# Shaping a minibinder against a bacterial DUF2958 protein

A phenylalanine, set in a loop just after two prolines, was the landmark of this site on a bacterial DUF2958 domain-containing protein. Acidic loops and a stretch of helix made up the rest of the surface facing an 88-residue minibinder.

Target sequence: MNSITSAALDQLPLSEIERVTFYKRDELTTDLISCEVCAANRDWFFHEEAQGWQLLLNHLAALPGFDADWFAAVSQPPFERSETIAYQRQ

Starting binder: MSEEAREFMRRLMEKLRRKLREKVKREGSFTLRIVLEVREYMVKKVWEFLKGIKDPYEKRFLTKQIKREFVKLIIEVFQEDIRRRLSQ

Structure prediction before any mutation:
Amino acid sequence: MNSITSAALDQLPLSEIERVTFYKRDELTTDLISCEVCAANRDWFFHEEAQGWQLLLNHLAALPGFDADWFAAVSQPPFERSETIAYQRQ
Amino acid sequence: MSEEAREFMRRLMEKLRRKLREKVKREGSFTLRIVLEVREYMVKKVWEFLKGIKDPYEKRFLTKQIKREFVKLIIEVFQEDIRRRLSQ
Repeated sequence: MNSITSAALDQLPLSEIERVTFYKRDELTTDLISCEVCAANRDWFFHEEAQGWQLLLNHLAALPGFDADWFAAVSQPPFERSETIAYQRQ
Repeated sequence: MSEEAREFMRRLMEKLRRKLREKVKREGSFTLRIVLEVREYMVKKVWEFLKGIKDPYEKRFLTKQIKREFVKLIIEVFQEDIRRRLSQ
């Protein structure tokens, strides 16, 4: 998804979110942090260069137990694939 | 970005440009193997520099910029090689 709006996030209520995973693929020409949101009805995919990325992060930060240190976990080490689960519903 | 990081990146890109050009001249053409060898050198130098930086946002910003500059450099050297061969 290249554009994230408040209307789109209204379709992704916090109560439906089961897992949030951030990941980084290290490709020769691209280096992009992405986010998978697994919800009850569907999975959502976002990337850090999309418009409204900060809106998404603000939305997800309200999840109980959301990992505030997710960025450090996914951004390291440089030039390598990585992933971290920032939220998992119990 | 710090002045130290900007200077590191400038010096690194100049070294990478020279390495790419020298390898293309030695081998007679631009190849993926040359890119991968020079990338390996770049990664080693960047990891050494990043040891002195603790802020993950600063590390991420710098590494993204370095990768963008390296891609530009790859394209530059590739275009030089193509232009050279077409002018023969």

All structures and outcomes here were computed, and none was checked by experiment. Each trial changed the best binder so far, called the parent sequence.

## Trial 1: W47Q/R60H

Trp47, in binder helix 2, lay against target Pro77 and Pro78. Arg60, in helix 3, formed salt bridges with target Asp31 and Glu48. In the W47Q/R60H variant, the predicted interaction was preserved, and the parent sequence stayed. Gln47 only grazed the target, while His60 hydrogen-bonded to Glu48 and reached target Ser75, perhaps offsetting the losses.

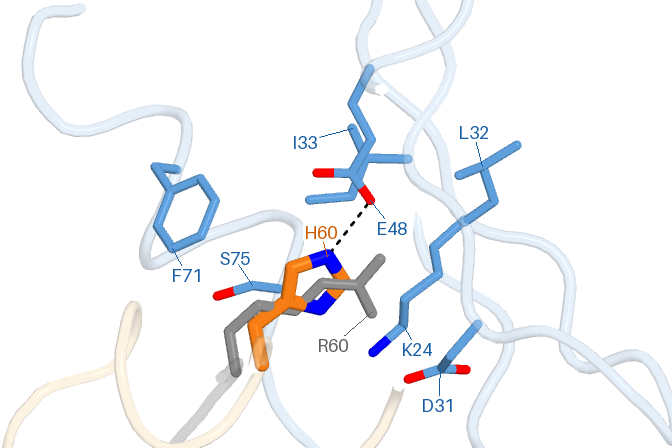
R60H near Asp31, Glu48 and Phe71, with the old side chain gray, the new one orange and target residues blue. The close-ups each come from a single predicted structure, whose polar contacts are dashed; a bond that most other predictions lack is treated as absent in the text.

## Trial 2: R39N/V43F/Y57W/R60Y

Binder Arg39 paired with target Asp26, Val43 touched target Phe79, and Tyr57 and Arg60 met target Phe71. On this prediction, the changes would make binding weaker. Tyr60 made extensive contacts, but the salt bridges from positions 39 and 60 disappeared, and added bulk may have been poor compensation.

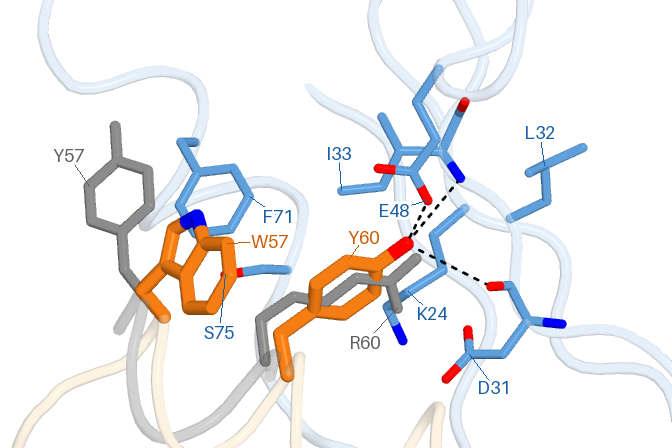
R60Y and Y57W beside target Asp31, Ile33, Glu48 and Phe71.

## Trial 3: R60H/T63S

Binder Arg60 bridged target Asp31 and Glu48, while Thr63 rested on target Pro78 and Phe79. The modelled variant engaged the target about as strongly as the parent sequence, which was retained. His60 hydrogen-bonded to Glu48 and Ser63 to Asp31, possibly sharing arginine's former job.

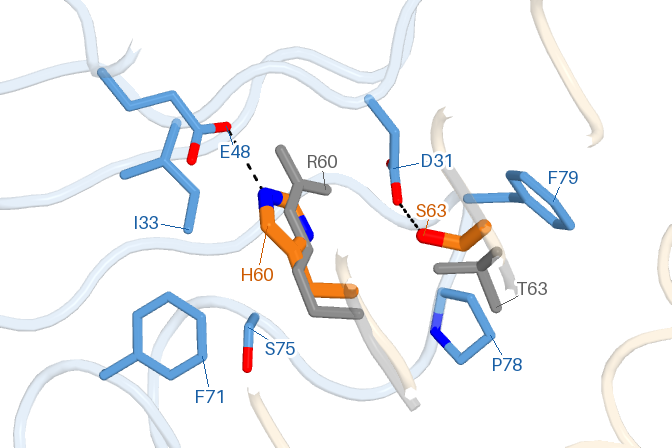
R60H and T63S with target Asp31, Glu48, Pro78 and Phe79.

## Trial 4: K59L/K64Y

Binder Lys59 hydrogen-bonded to target Gln76, and Lys64 paired with target Glu48 and Glu49. The variant was predicted to bind less avidly than the parent sequence. Leu59 scarcely reached Gln76, and Tyr64 offered Glu49 a neutral hydrogen bond. Removing positive charge beside these acids plausibly hurt.

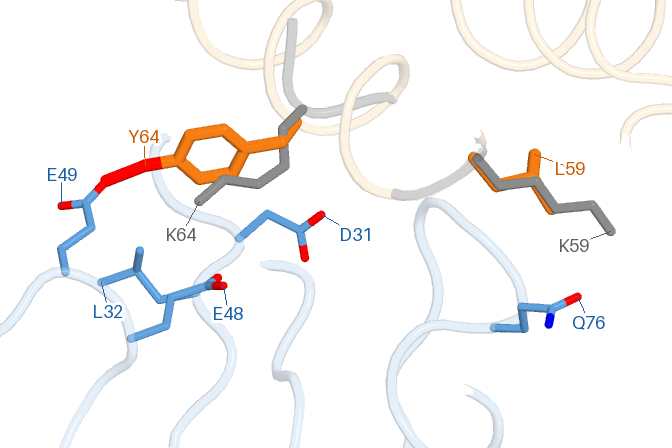
K64Y and K59L near target Glu48, Glu49 and Gln76.

## Trial 5: E14A/K67L

Binder Glu14, in helix 1, had no lasting target contact. Lys67 paired with target Asp26 and hydrogen-bonded to the backbone of target Glu27 and Thr30. Probably, the prediction suggested, E14A/K67L left the binder holding less tightly. Leu67 settled against target Thr29, Thr30, Asp31 and Phe79, which in this setting may not have repaid the lost polar bonds.

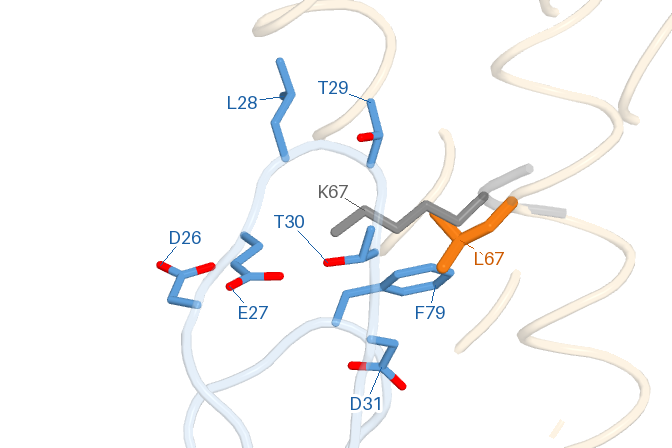
K67L beside the target loop from Asp26 to Asp31, and Phe79.

## Trial 6: R39N/Y57F/R60K/R68L

Binder Arg39, Arg60 and Arg68 all formed salt bridges to target acids, and Tyr57 touched target Phe71. In this variant, the computed interaction was greatly weakened. No reliable binding arrangement emerged, so contacts could not explain the result, though reduced positive charge was a possible cause.

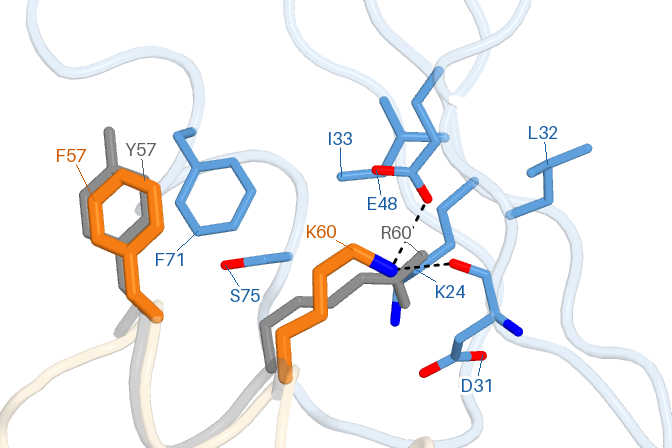
R60K and Y57F with target Asp31, Glu48 and Phe71.

## Trial 7: V35M/K59A/R60E/R68N

Binder Val35 touched target Leu28, Lys59 bonded to target Gln76, and Arg60 and Arg68 paired with target acids. On this prediction, the changes would weaken binding. Met35 and Asn68 made no stable contact, and Glu60 sat close to target Glu48, where repulsion between like charges probably contributed.

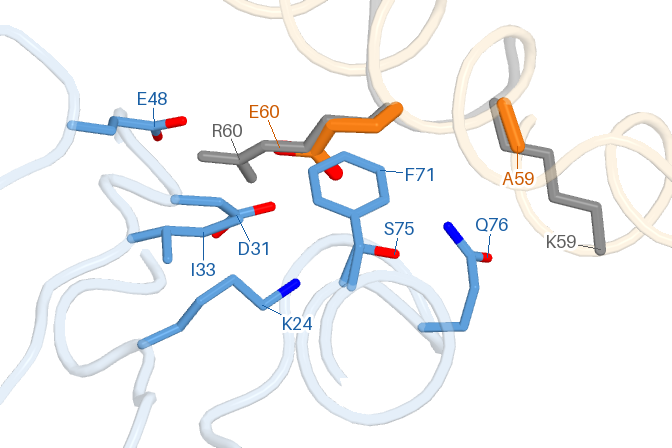
R60E and K59A near target Asp31, Glu48 and Gln76.

## Trial 8: V35A/R39K/V43T/K67L

Binder Val35 touched target Leu28, Val43 touched target Phe79, and Arg39 and Lys67 both paired with target Asp26. The modelled variant engaged the target more strongly than the parent sequence did, and replaced it.

Leu67 sat as in trial 5, while Lys39 hydrogen-bonded to the backbone of target Glu27 and Leu28 and leaned on Phe79. The value of Leu67 apparently depended on the accompanying changes, although none could be credited alone.

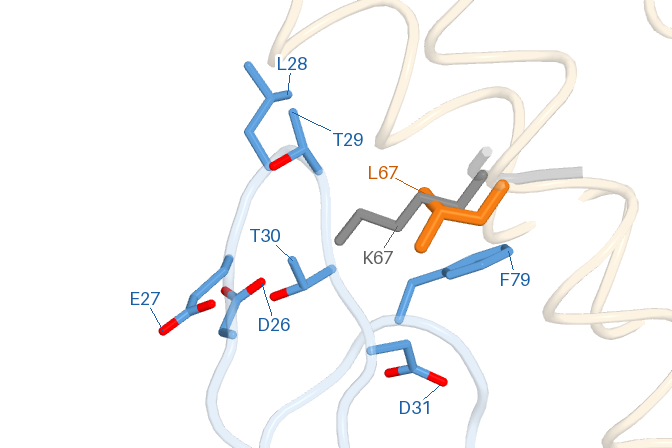
K67L with target Asp26, Thr29, Thr30, Asp31 and Phe79.

## Trial 9: L36T/M42D/R60M/L67A

Binder Leu36 brushed target Leu28, Met42 and Leu67 contacted target Phe79, and Arg60 bridged target Asp31 and Glu48. The variant was expected to bind far less avidly than the parent sequence. It could not be placed with confidence. Stripping nonpolar cover from Phe79 while adding an acid nearby may have been costly.

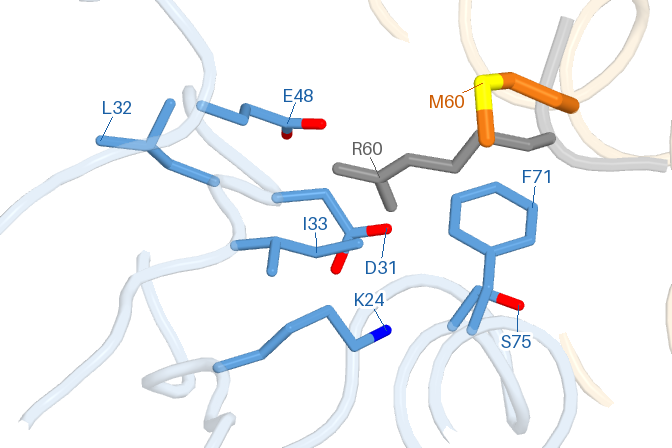
R60M, overlaid on the parent sequence's pose, near target Asp31, Glu48 and Phe71.

## Trial 10: A35I/K39A/R60E/K64H

Binder Ala35 and Lys39 met target Leu28, while Arg60 and Lys64 shared target Glu48 as a partner. Probably, by this calculation, the changes left the binder attached far less tightly. Its position on the target was uncertain. Losing basic side chains and adding an acid likely suited this acidic surface poorly.

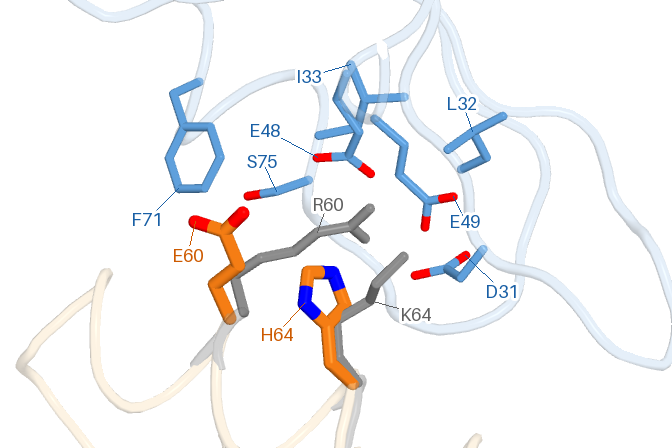
R60E and K64H, overlaid on the parent sequence's pose, beside target Asp31, Glu48 and Glu49.

## Trial 11: W47Q/T63S

Binder Trp47 covered target Pro77 and Pro78, and Thr63 touched target Pro78 and Phe79. In the W47Q/T63S variant, the predicted interaction was strengthened, and both changes were carried forward.

Both new residues kept that packing, and Gln47 added hydrogen bonds to target Glu80 and the Pro78 backbone. A flexible amide may suit this loop edge, though Gln47 had made no such bonds in trial 1, so context seemed to matter.

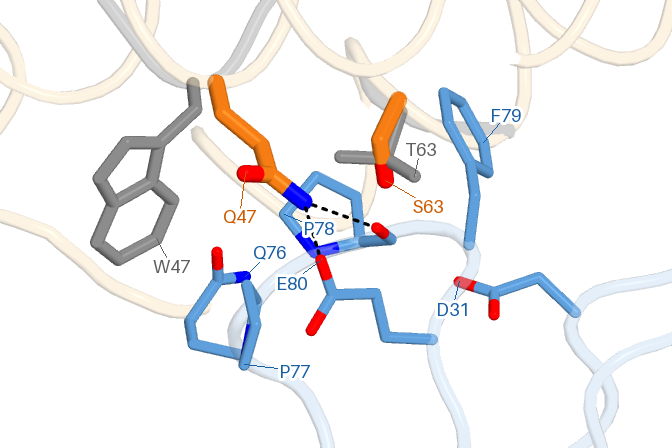
W47Q and T63S along the target loop from Gln76 to Glu80.

## Trial 12: R60V/I74L

Binder Arg60 bridged target Asp31 and Glu48 but also lay near the positive target Lys24. Binder Ile74 touched target Leu28. On this prediction, R60V/I74L would make little difference to binding, so it was not kept. Leu74 still met Leu28, and Val60 touched only target Phe71. Perhaps repulsion from Lys24 had offset arginine's salt bridges.

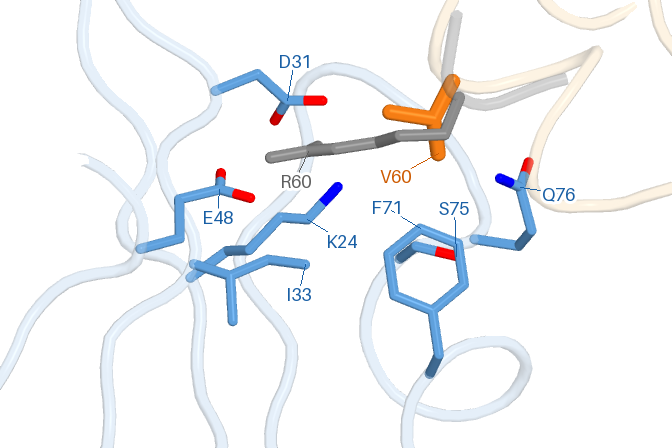
R60V near target Lys24, Asp31, Glu48 and Phe71.

## Trial 13: Q47F/R60K

Binder Gln47 hydrogen-bonded to target Pro78 and Glu80, and Arg60 paired with target Asp31 and Glu48. The modelled variant engaged the target less strongly than the parent sequence did. Lys60 kept those salt bridges, but binder Lys64 lost its own to Glu48. Phe47 touched the prolines without hydrogen bonding, and either loss could have mattered.

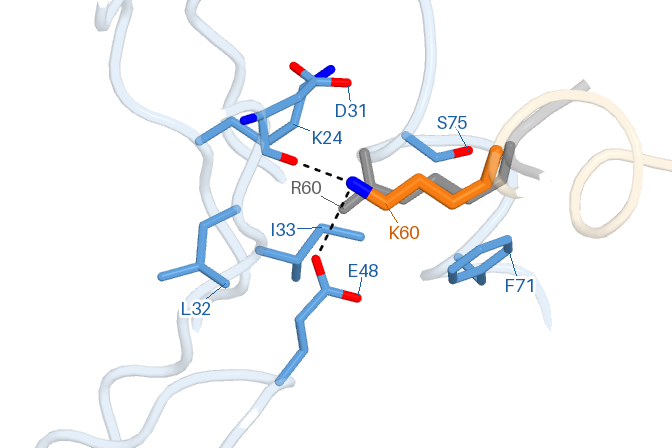
R60K beside target Asp31, Ile33, Glu48 and Phe71.

## Trial 14: K39I/L67Y

Binder Lys39 held the backbone of target Glu27 and Leu28, and Leu67 lay between that loop and target Phe79. The variant was predicted to bind far less avidly than the parent sequence. Ile39, whose side chain cannot hydrogen-bond, hardly reached Leu28. Tyr67 bonded to the backbone of target Thr29, but neighbouring contacts vanished, suggesting that its ring disturbed the fit.

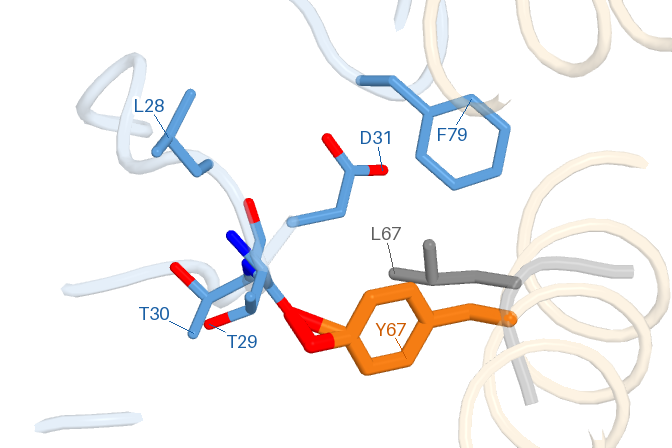
L67Y with target Thr29, Thr30, Asp31 and Phe79.

## Trial 15: K39Y/M42F/Y57M/K59L

Binder Lys39 bonded to target Glu27 and Leu28, while Met42, Tyr57 and Lys59 touched target Phe79, Phe71 and Gln76, respectively. Probably, as computed, these changes left binding much looser. Tyr39 lost the Leu28 hydrogen bond, Leu59 shifted to target Ser75, and packing on the target prolines thinned. The larger rings may have displaced helix 2.

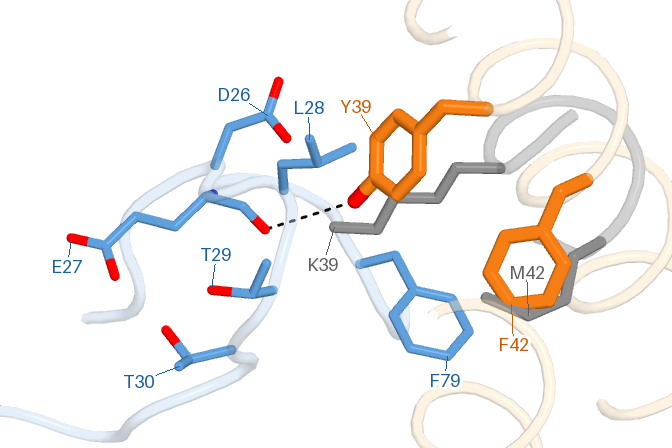
K39Y and M42F near target Glu27, Leu28 and Phe79.

## Trial 16: L50V/R60H

Binder Leu50 rested on target Pro78, and Arg60 sat among target Lys24, Asp31 and Glu48. In the L50V/R60H variant, the predicted interaction was strengthened, making it the new parent sequence.

Val50 kept the Pro78 contact, and binder Val46 regained it. His60 hydrogen-bonded to Glu48 and nestled against target Asp31, Ile33, Phe71 and Ser75, without the charge conflict at Lys24. That relief may have helped, but earlier His60 variants had only tied, so histidine could not take sole credit.

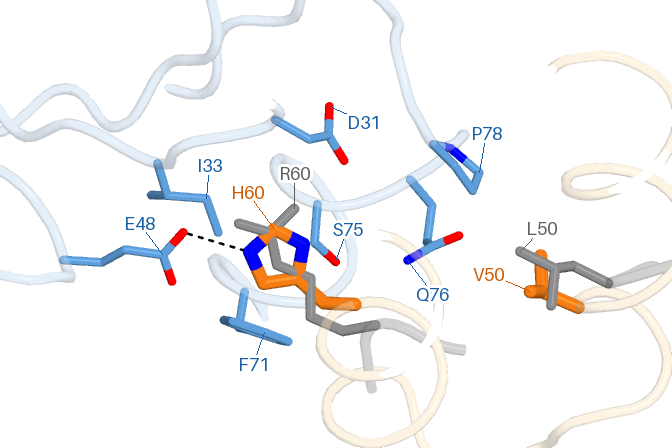
R60H and L50V with target Glu48, Phe71, Ser75 and Pro78.

## Trial 17: K45E/Q47N/Y57E/H60Y

Binder Lys45 had no persistent target contact, Gln47 bonded to target Pro78 and Glu80, Tyr57 touched target Phe71, and His60 bonded to target Glu48. On this prediction, the changes would make binding far weaker. Tyr60 kept the Glu48 bond, but the shorter Asn47 lost its hydrogen bonds. The added glutamates may also have been repelled by the acidic site.

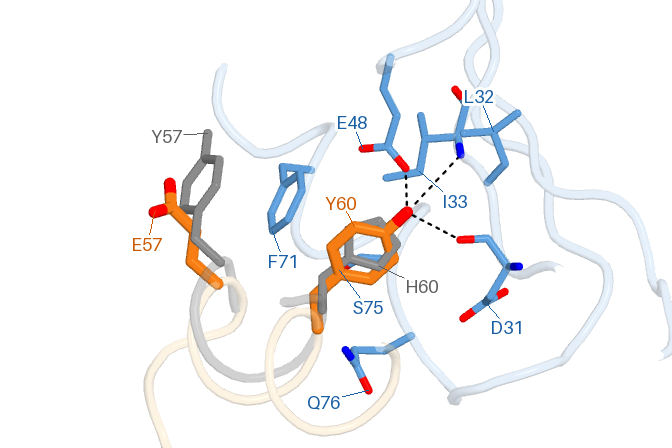
H60Y and Y57E beside target Asp31, Ile33, Glu48 and Phe71.

## What the target wanted

The best design came from trial 16 and carried V35A/R39K/V43T/W47Q/L50V/R60H/T63S/K67L. It was predicted to bind far better than the starting binder, with a confidently modelled interface.

Final binder: MSEEAREFMRRLMEKLRRKLREKVKREGSFTLRIALEVKEYMTKKVQEFVKGIKDPYEKHFLSKQILREFVKLIIEVFQEDIRRRLSQ

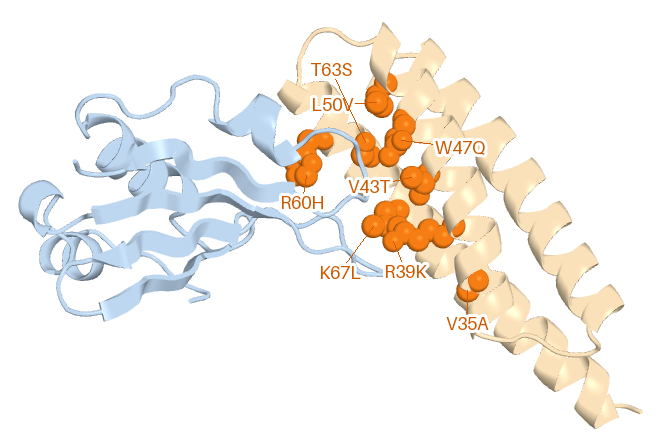
The final complex, with the target pale blue, the binder pale orange and side chains that differ from the start as orange spheres.

The predictions favored surrounding target Pro78 and Phe79 with uncharged, nonaromatic side chains: binder Met42, Thr43, Val46, Val50, Ser63 and Leu67. They also favored hydrogen bonding with enough reach, from binder Lys39 to the backbone of target Glu27 and Leu28, and from binder Gln47 to target Pro78 and Glu80.

Along helix 3, the preferred binder set Pro56 and Tyr57 against target Phe71, a compact, polar His60 beside target Glu48, and positive Lys64 and Arg68 at the target's Glu48 and Glu49 patch. Variants fared worse with added acids, aromatic rings at binder positions 39 or 67, tyrosine at 60, or lost charge at 59, 64 or 68. Because every trial combined changes, these predicted preferences applied most securely to the residues as a set.